Sequence changes in a two-helix minibinder against a response regulator, one step at a time

Target, a response regulator transcription factor from Caldilineaceae: MASQTILVIEDEASTSKLLSHILRREGYQVHTARTGPEGLRLAHEVQPDLIILDIVLPGMDGYEVCRYLRADPDTEKVPILMLTAMGRPADQRVGFEMGADDYITKPFVLADLLNRIRSIFFFSNSSIF
Starting binder, 76 residues: EEEEGSEEEEEEEEEERELVRYQMRQLRVAIRGYREKRAKVKSGEATPEEVEEAKAEKARIKVLLRRLRRYYARQQ

Predicted starting complex, target first:
Amino acid sequence: MASQTILVIEDEASTSKLLSHILRREGYQVHTARTGPEGLRLAHEVQPDLIILDIVLPGMDGYEVCRYLRADPDTEKVPILMLTAMGRPADQRVGFEMGADDYITKPFVLADLLNRIRSIFFFSNSSIF
Amino acid sequence: EEEEGSEEEEEEEEEERELVRYQMRQLRVAIRGYREKRAKVKSGEATPEEVEEAKAEKARIKVLLRRLRRYYARQQ
Repeated sequence: MASQTILVIEDEASTSKLLSHILRREGYQVHTARTGPEGLRLAHEVQPDLIILDIVLPGMDGYEVCRYLRADPDTEKVPILMLTAMGRPADQRVGFEMGADDYITKPFVLADLLNRIRSIFFFSNSSIF
Repeated sequence: EEEEGSEEEEEEEEEERELVRYQMRQLRVAIRGYREKRAKVKSGEATPEEVEEAKAEKARIKVLLRRLRRYYARQQ
């Protein structure tokens, strides 16, 4: 059983560092990207088991990133957990319709974030068992 | 009577049950919220924002149900 790899796409350094620290402490391998294009490149290179994706990114936003990931056969099946300060219902609807697996708003409770991640891995049958 | 090795297996099984319970709770909350908002839409009392909330909850329910169906298909 190999440890799961998570790609975090988040432009805000303190949030990215917090997520990386917490996820590594939980035993995950973590890669980070500060922009959408960097995130797309790393998704191909790393082949992560989960992508945590902030919707608000400079330039290419998280919805565009999600759309590209779902359109590419190499990444279309990778689970996506969207993270955003923008919790409007229409934004959430768009995220799920574009193929996000879950959605959490900032500020988030760490236990809730971790439960959602564990749930995604458990139900996706990504060989964690 | 339980052996030392079986304690680790029991902890793993309990964590799995907790994840299933968590997922089911998330689904129940989403369904309840959707039903409440759908009722407001049908009665003509829903704001445009409440209409979007109902659509978002419906979309989330579809994702959660797909996740659970995949899980139970594997349990066969």

The target patch to keep in mind has three parts. One helix runs through P89, A90, Q92, R93 and F96. Next comes a short stretch with A100, D101, D102 and Y103. A second helix carries D112, N115, R116, R118, S119, I120, F122 and F123, with N125 and S126 just past its end. So the patch mixes exposed aromatics, arginines and a pair of acids. The binder is mostly two long helices, helix 1 and helix 2, joined by a short turn. How each change fared was read from a structure prediction model's own score for the interface, so poses and outcomes alike are computed, not measured. The model could not place the starting binder on the target with any certainty, so the earliest contacts can't be read.

The first step was E12K/E49D/Q75N, with E12 on helix 1 and the other two on helix 2. I'd call E12K/E49D/Q75N neutral for binding the target, as far as the prediction goes, and the parent sequence stayed as it was. E12K swapped a negative charge for a positive one, E49D kept the acid but shortened it, and Q75N trimmed an amide. With no dependable pose before or after, the contacts can't say why so little moved.

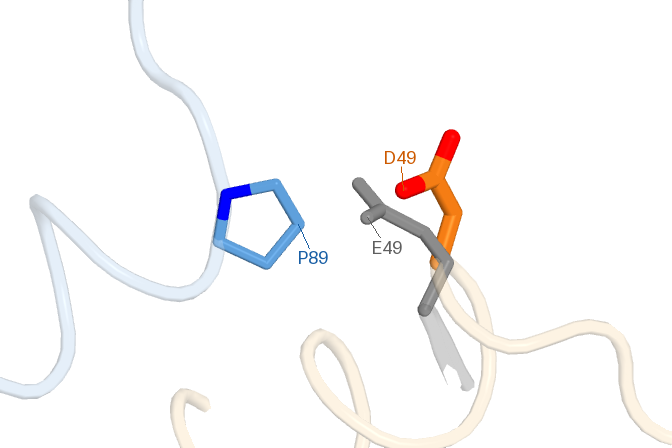
E49D on the binder, with the old side chain in gray, the new one in orange and target residue P89 in blue. Here and below, any dashes link polar atoms that lie close in one sampled model; the discussion ignores those that don't recur across predictions.

Next came Q26L/P48E/V63I, again on the starting sequence. Q26L/P48E/V63I likely made the binder a looser one than the parent sequence, so it was dropped. Q26L turned a polar residue on helix 1 greasy, P48E put a charge at the start of helix 2, and V63I added a little bulk further along it. The pose was unreliable on both sides of the comparison, so the loss can't be pinned on any of the three.

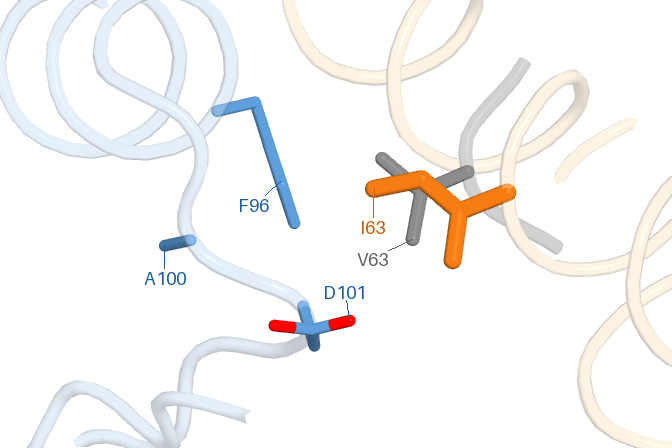
V63I on the binder, near target residues F96, A100 and D101.

The following step was E16D/Q26V/Y71E. From what the model says, E16D/Q26V/Y71E likely diminished binding, and the parent sequence was kept. E16D only shortened an acid on helix 1, and Q26V replaced an amide with a small greasy side chain. Y71E was the most drastic, trading an aromatic ring near the end of helix 2 for a negative charge. That may have cost something, but no trustworthy contacts back it up.

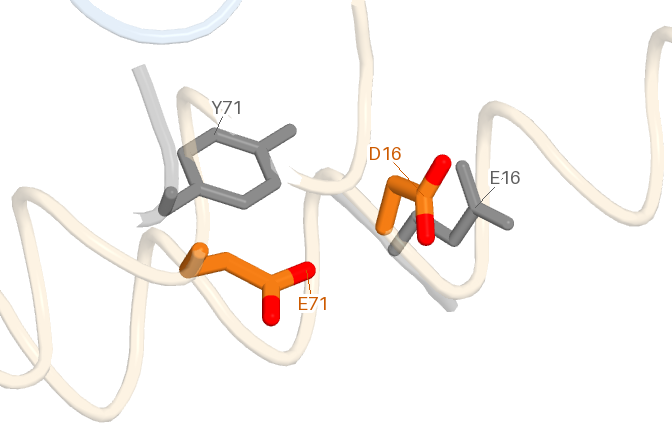
Y71E and E16D, with the old binder laid onto the new pose and no target residue close enough to draw.

Then E53N/R60K, both on helix 2. I'd call E53N/R60K a loser for binding the target, on the model's evidence, and it was not carried forward. E53N removed a negative charge, while R60K kept the positive charge but gave up arginine's larger, flatter head group. Neither version was placed with confidence, so which change hurt is open.

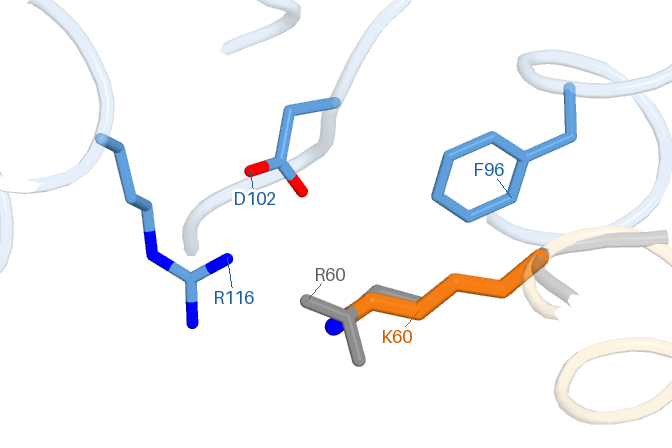
R60K on the binder, near target residues F96, D102 and R116.

After that, R35A/A59S was tried. R35A/A59S likely made the binder looser than the parent sequence, and it was set aside. R35A cut a long charged side chain on helix 1 down to a methyl group, and A59S added a hydroxyl to a small residue on helix 2. Here too the pose was too uncertain to give a reason.

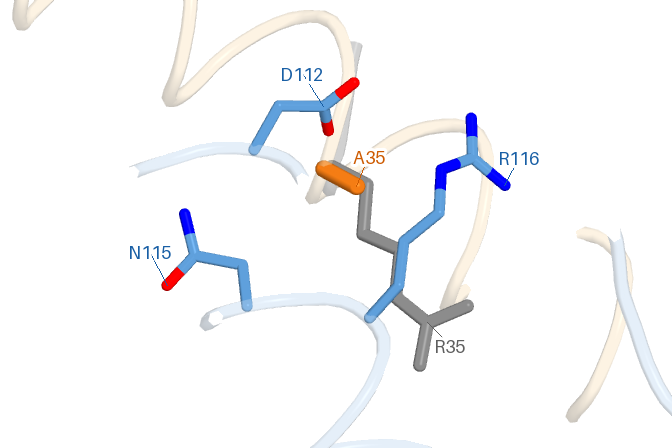
R35A, with the old binder laid onto the new pose, near target residues D112, N115 and R116.

The next step was Q26L/E52D/L64Y. From what the model says, Q26L/E52D/L64Y likely enhanced binding, and it became the new parent sequence. Contacts could now be read. D52 on helix 2 sat against P89 and A90 and formed a salt bridge with R93. Y64, further along the helix, hydrogen-bonded to D102 and R116, while L26 on helix 1 only grazed R116. My inference is that Y64 helped because its hydroxyl can hydrogen-bond to those polar residues and leucine can't, but the three changes weren't separated. Q26L had also been in a losing set, so it isn't plainly harmful or helpful by itself.

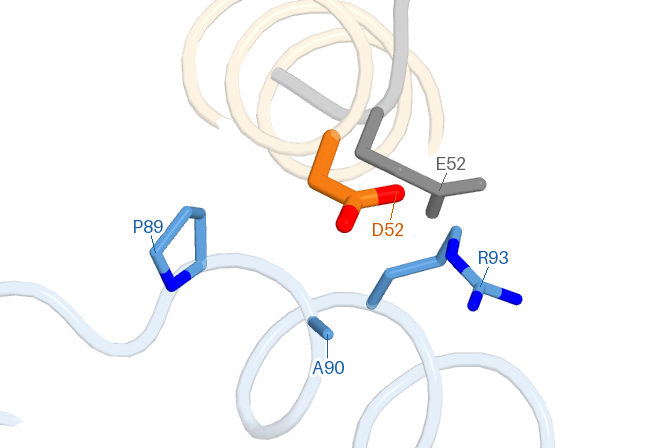
E52D on the binder, near target residues P89, A90 and R93.

On that new parent sequence came E9Q/Y71W/Q75N. I'd call E9Q/Y71W/Q75N neutral for binding the target, by the model's reckoning, so nothing was carried forward. Positions 9 and 75 had no steady contact with the target before or after. Y71 had been resting against F122 and F123, and W71 did the same. Presumably one aromatic side chain could stand in for the other beside two phenylalanines.

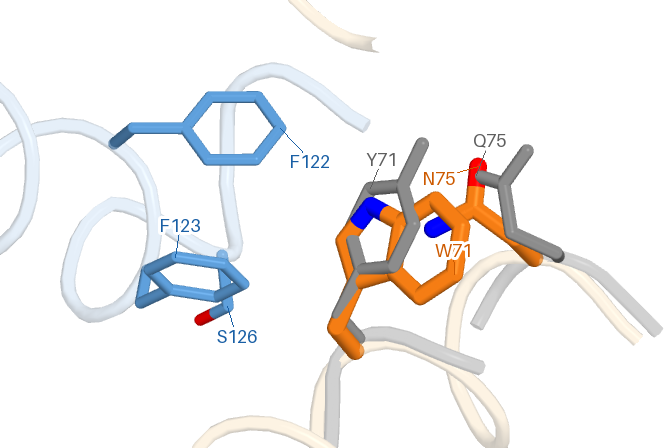
Y71W and Q75N on the binder, near target residues F122, F123 and S126.

Next was E16A/K37Y/E53A. E16A/K37Y/E53A likely made the binder much tighter than the parent sequence, and it was carried forward. E16 on helix 1 had been lying against F122, and A16 still did. E53 on helix 2 had been against P89, and A53 still was. Position 37 had no steady contact either way. The partners didn't change, but two negative charges no longer sat beside nonpolar target residues, which may be part of the gain. The three changes were never split up.

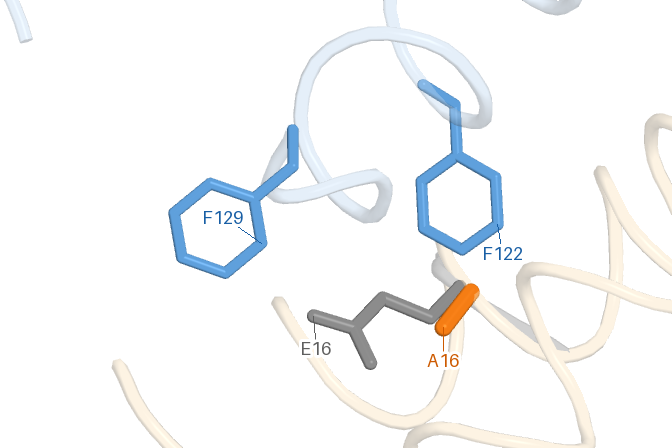
E16A on the binder, near target residues F122 and F129.

Then L26S/R67L/R74I. From what the model says, L26S/R67L/R74I likely diminished binding by a large margin, and the parent sequence was kept. L26 had sat against R116, and S26 hydrogen-bonded to it instead. R67 on helix 2 had hydrogen-bonded to the backbone of D101 and touched F123, whereas L67 kept only F123. I74 picked up S126 and S127, where R74 had hardly touched the target. R60 also lost its hydrogen bond to the backbone of Y103. A likely part of the loss is that leucine at 67 can't make arginine's polar contact, though no single change was isolated.

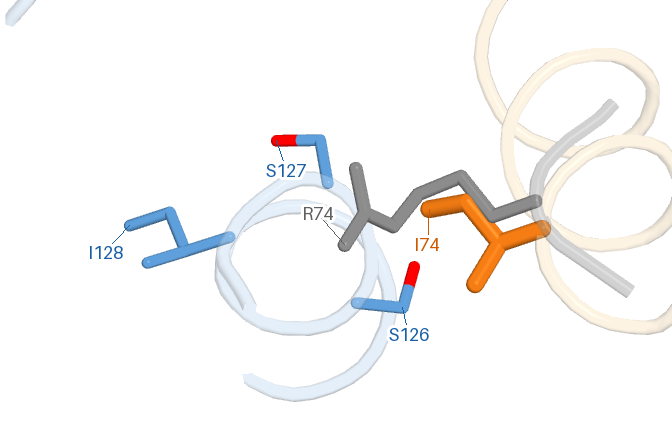
R74I on the binder, near target residues S126, S127 and I128.

The step after that was A53I/R60H/Y71L, all on helix 2. I'd call A53I/R60H/Y71L a heavy loser for binding the target, as predicted, and it was rejected. In the parent sequence A53 touched P89, and Y71 lay against F122 and F123. R60 did far more: a salt bridge with D102, hydrogen bonds to Q92 and the backbone of Y103, and contact with F96, despite having R116's like charge nearby. With the three changes in, the model no longer placed the binder reliably. Histidine is smaller than arginine and mostly uncharged at neutral pH, so R60H is a reasonable suspect, but not a proven one.

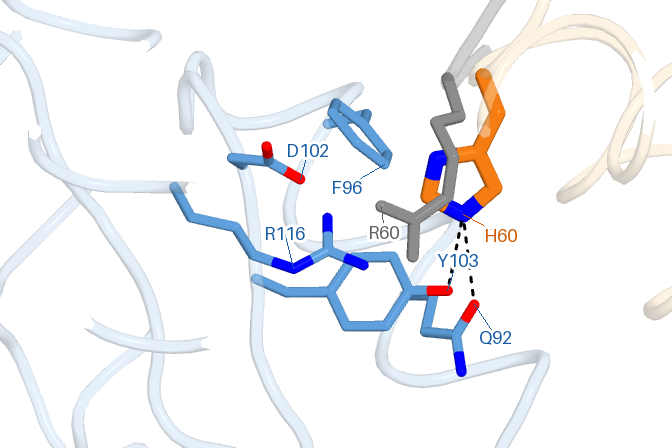
R60H on the binder, near target residues Q92, F96, D102, Y103 and R116.

E9Q/A56V followed. E9Q/A56V likely made the binder tighter than the parent sequence, and it became the new parent. Position 9 had no steady contact before or after, and E9Q had already been part of a neutral set. A56 on helix 2 had touched Q92 and R93, and V56 reached P89 and F96 as well. The extra nonpolar bulk of valine is the likelier reason, though A56V wasn't tried alone.

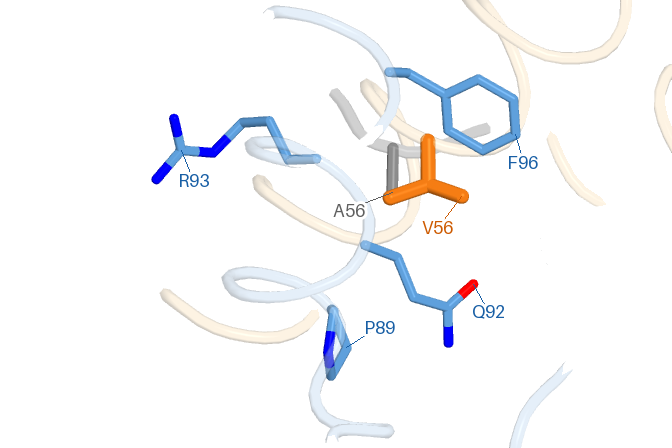
A56V on the binder, near target residues P89, Q92, R93 and F96.

Next up was V20P/L26W/R74I. From what the model says, V20P/L26W/R74I likely diminished binding severely, and it went no further. V20 on helix 1 had lain against F123, L26 against R116, and R74 had made only faint contact around F122 to S126. Afterwards there was no reliable pose. Proline disrupts helices, so V20P in the middle of helix 1 is the natural suspect, but the other two can't be cleared.

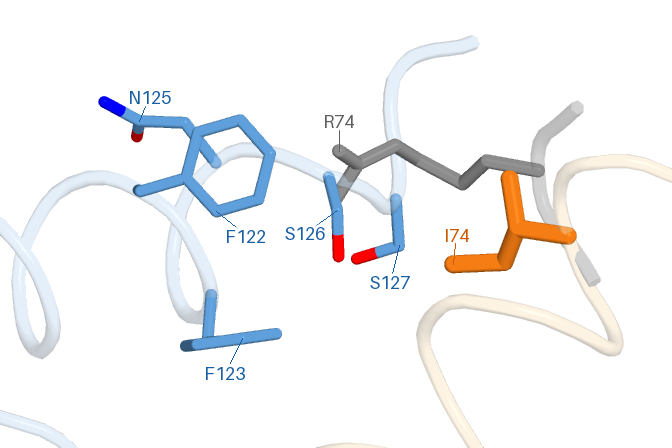
R74I on the binder, near target residues F122, F123, N125, S126 and S127.

The next set was E1N/E12K/E13L, near the binder's front end. I'd call E1N/E12K/E13L neutral for binding the target, going by the prediction, and the parent sequence stood. None of the three positions held a steady contact before or after, even though two charges were removed and a third was reversed. Residues that don't touch the target would be expected to matter little.

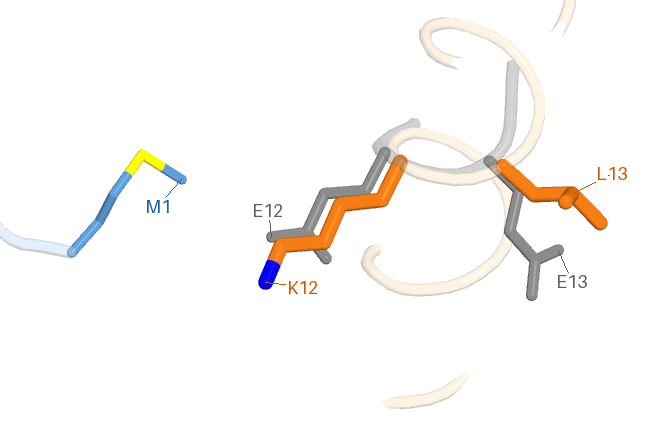
E12K and E13L on the binder, near target residue M1.

E12K/Q75N came after it. E12K/Q75N likely made the binder neither tighter nor looser than the parent sequence, and it was not adopted. Neither position had a steady contact with the target in either version, which fits the flat result.

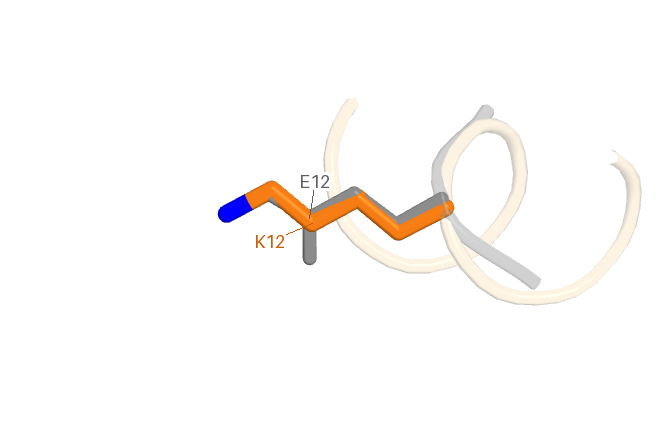
E12K on the binder, with no target residue close enough to draw.

Then V63Y/R67M/Y71W, all on helix 2. From what the model says, V63Y/R67M/Y71W likely diminished binding by a wide margin, so the parent sequence was kept. V63 had touched F96 and D101, and Y63 kept only D101. R67 had a salt bridge with D102 and a hydrogen bond to the backbone of D101, and M67 had just I120 and F123. W71 still covered F122 and F123. Methionine has no charge to offer D102, which probably hurt, but V63Y may share the blame. Y71W had already been part of a neutral set.

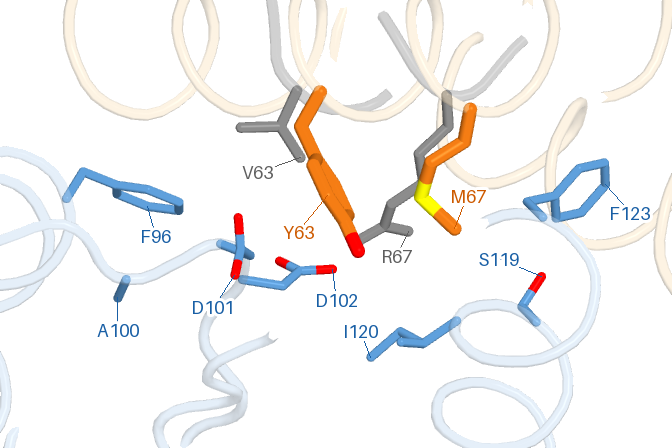
R67M and V63Y on the binder, near target residues F96, A100, D101, D102, S119, I120 and F123.

E12K/Y71W was the next step. I'd call E12K/Y71W neutral for binding the target, at least as modelled, and the parent sequence was unchanged. K12 brushed I128 at most, and W71 rested on F122 and F123 just as Y71 had. Again, tryptophan seemed an adequate substitute for tyrosine here.

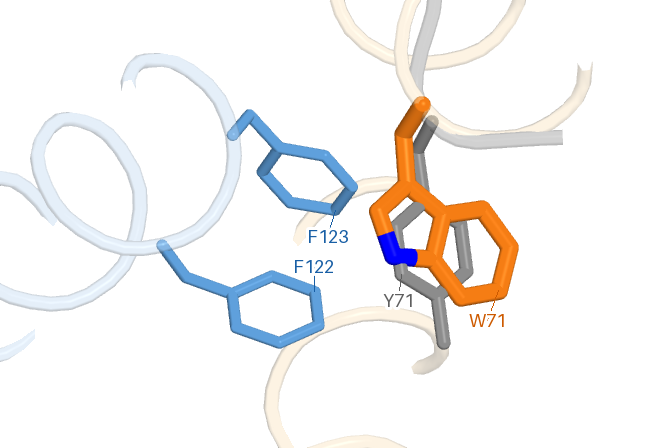
Y71W on the binder, near target residues F122 and F123.

Next was V20L/Y64H/Y71F. V20L/Y64H/Y71F likely made the binder far looser than the parent sequence, and it was dropped. V20 had touched F123, Y64 had hydrogen-bonded to D102 and R116, and Y71 had covered F122 and F123. With all three changed, the pose was no longer dependable. V20L and Y71F are mild swaps between nonpolar or aromatic side chains, so Y64H, which gave up the tyrosine hydroxyl, looks the likelier problem. That is a guess, since nothing separated them.

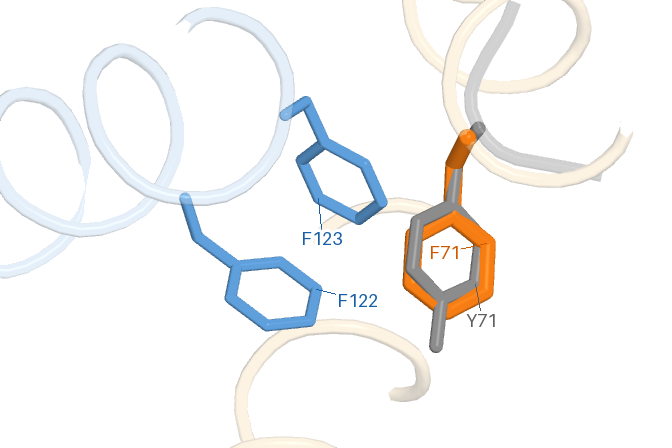
Y71F on the binder, near target residues F122 and F123.

That was the last step, so the best design overall is the parent sequence set by E9Q/A56V, which was predicted to be far better than the start: EEEEGSEEQEEEEEEARELVRYQMRLLRVAIRGYREYRAKVKSGEATPEEVDAAKVEKARIKVYLRRLRRYYARQQ

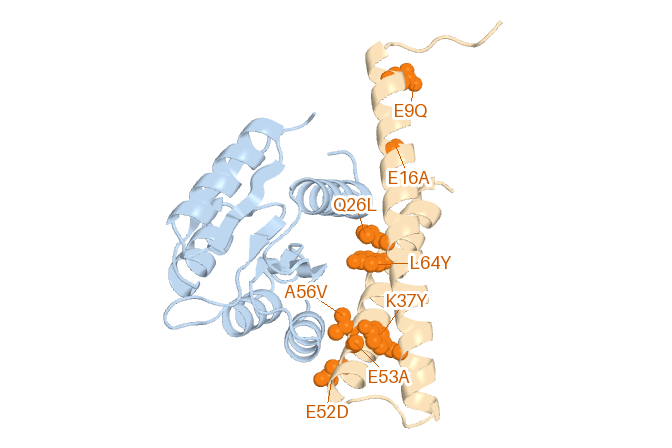
The whole final complex, with the target in pale blue, the binder in pale orange and the side chains that differ from the start as orange spheres.

So what does this target want? The predictions favor a helix 2 that does most of the polar work. Near its start, they favor an acid at 52 to pair with R93, a small uncharged residue at 53 against P89, and valine at 56 to cover P89 and F96. Further along, they favor arginine at 60 and 67, where its charge meets D102 and it can also hydrogen-bond to the target's backbone. Lysine or histidine at 60, and leucine or methionine at 67, all turned up in losing sets, though never alone. Tyrosine at 64 suits the spot between D102 and R116, and valine at 63 fits beside F96 and D101. At 71 a large aromatic is favored over F122 and F123. Tyrosine and tryptophan looked interchangeable there, while glutamate, leucine and phenylalanine appeared only in losing sets.

Helix 1 supplies a mostly nonpolar face: A16, L19 and V20 near F122 and F123, and L26 by R116. Y22 and Q23 add hydrogen bonds to D112 and S119. What to avoid, as far as the predictions go, is acid beside the phenylalanines or P89, proline within helix 1, and loss of the arginines facing D102. Changes at 9, 12 and 75 are poor places to look for gains, since those positions hardly meet the target.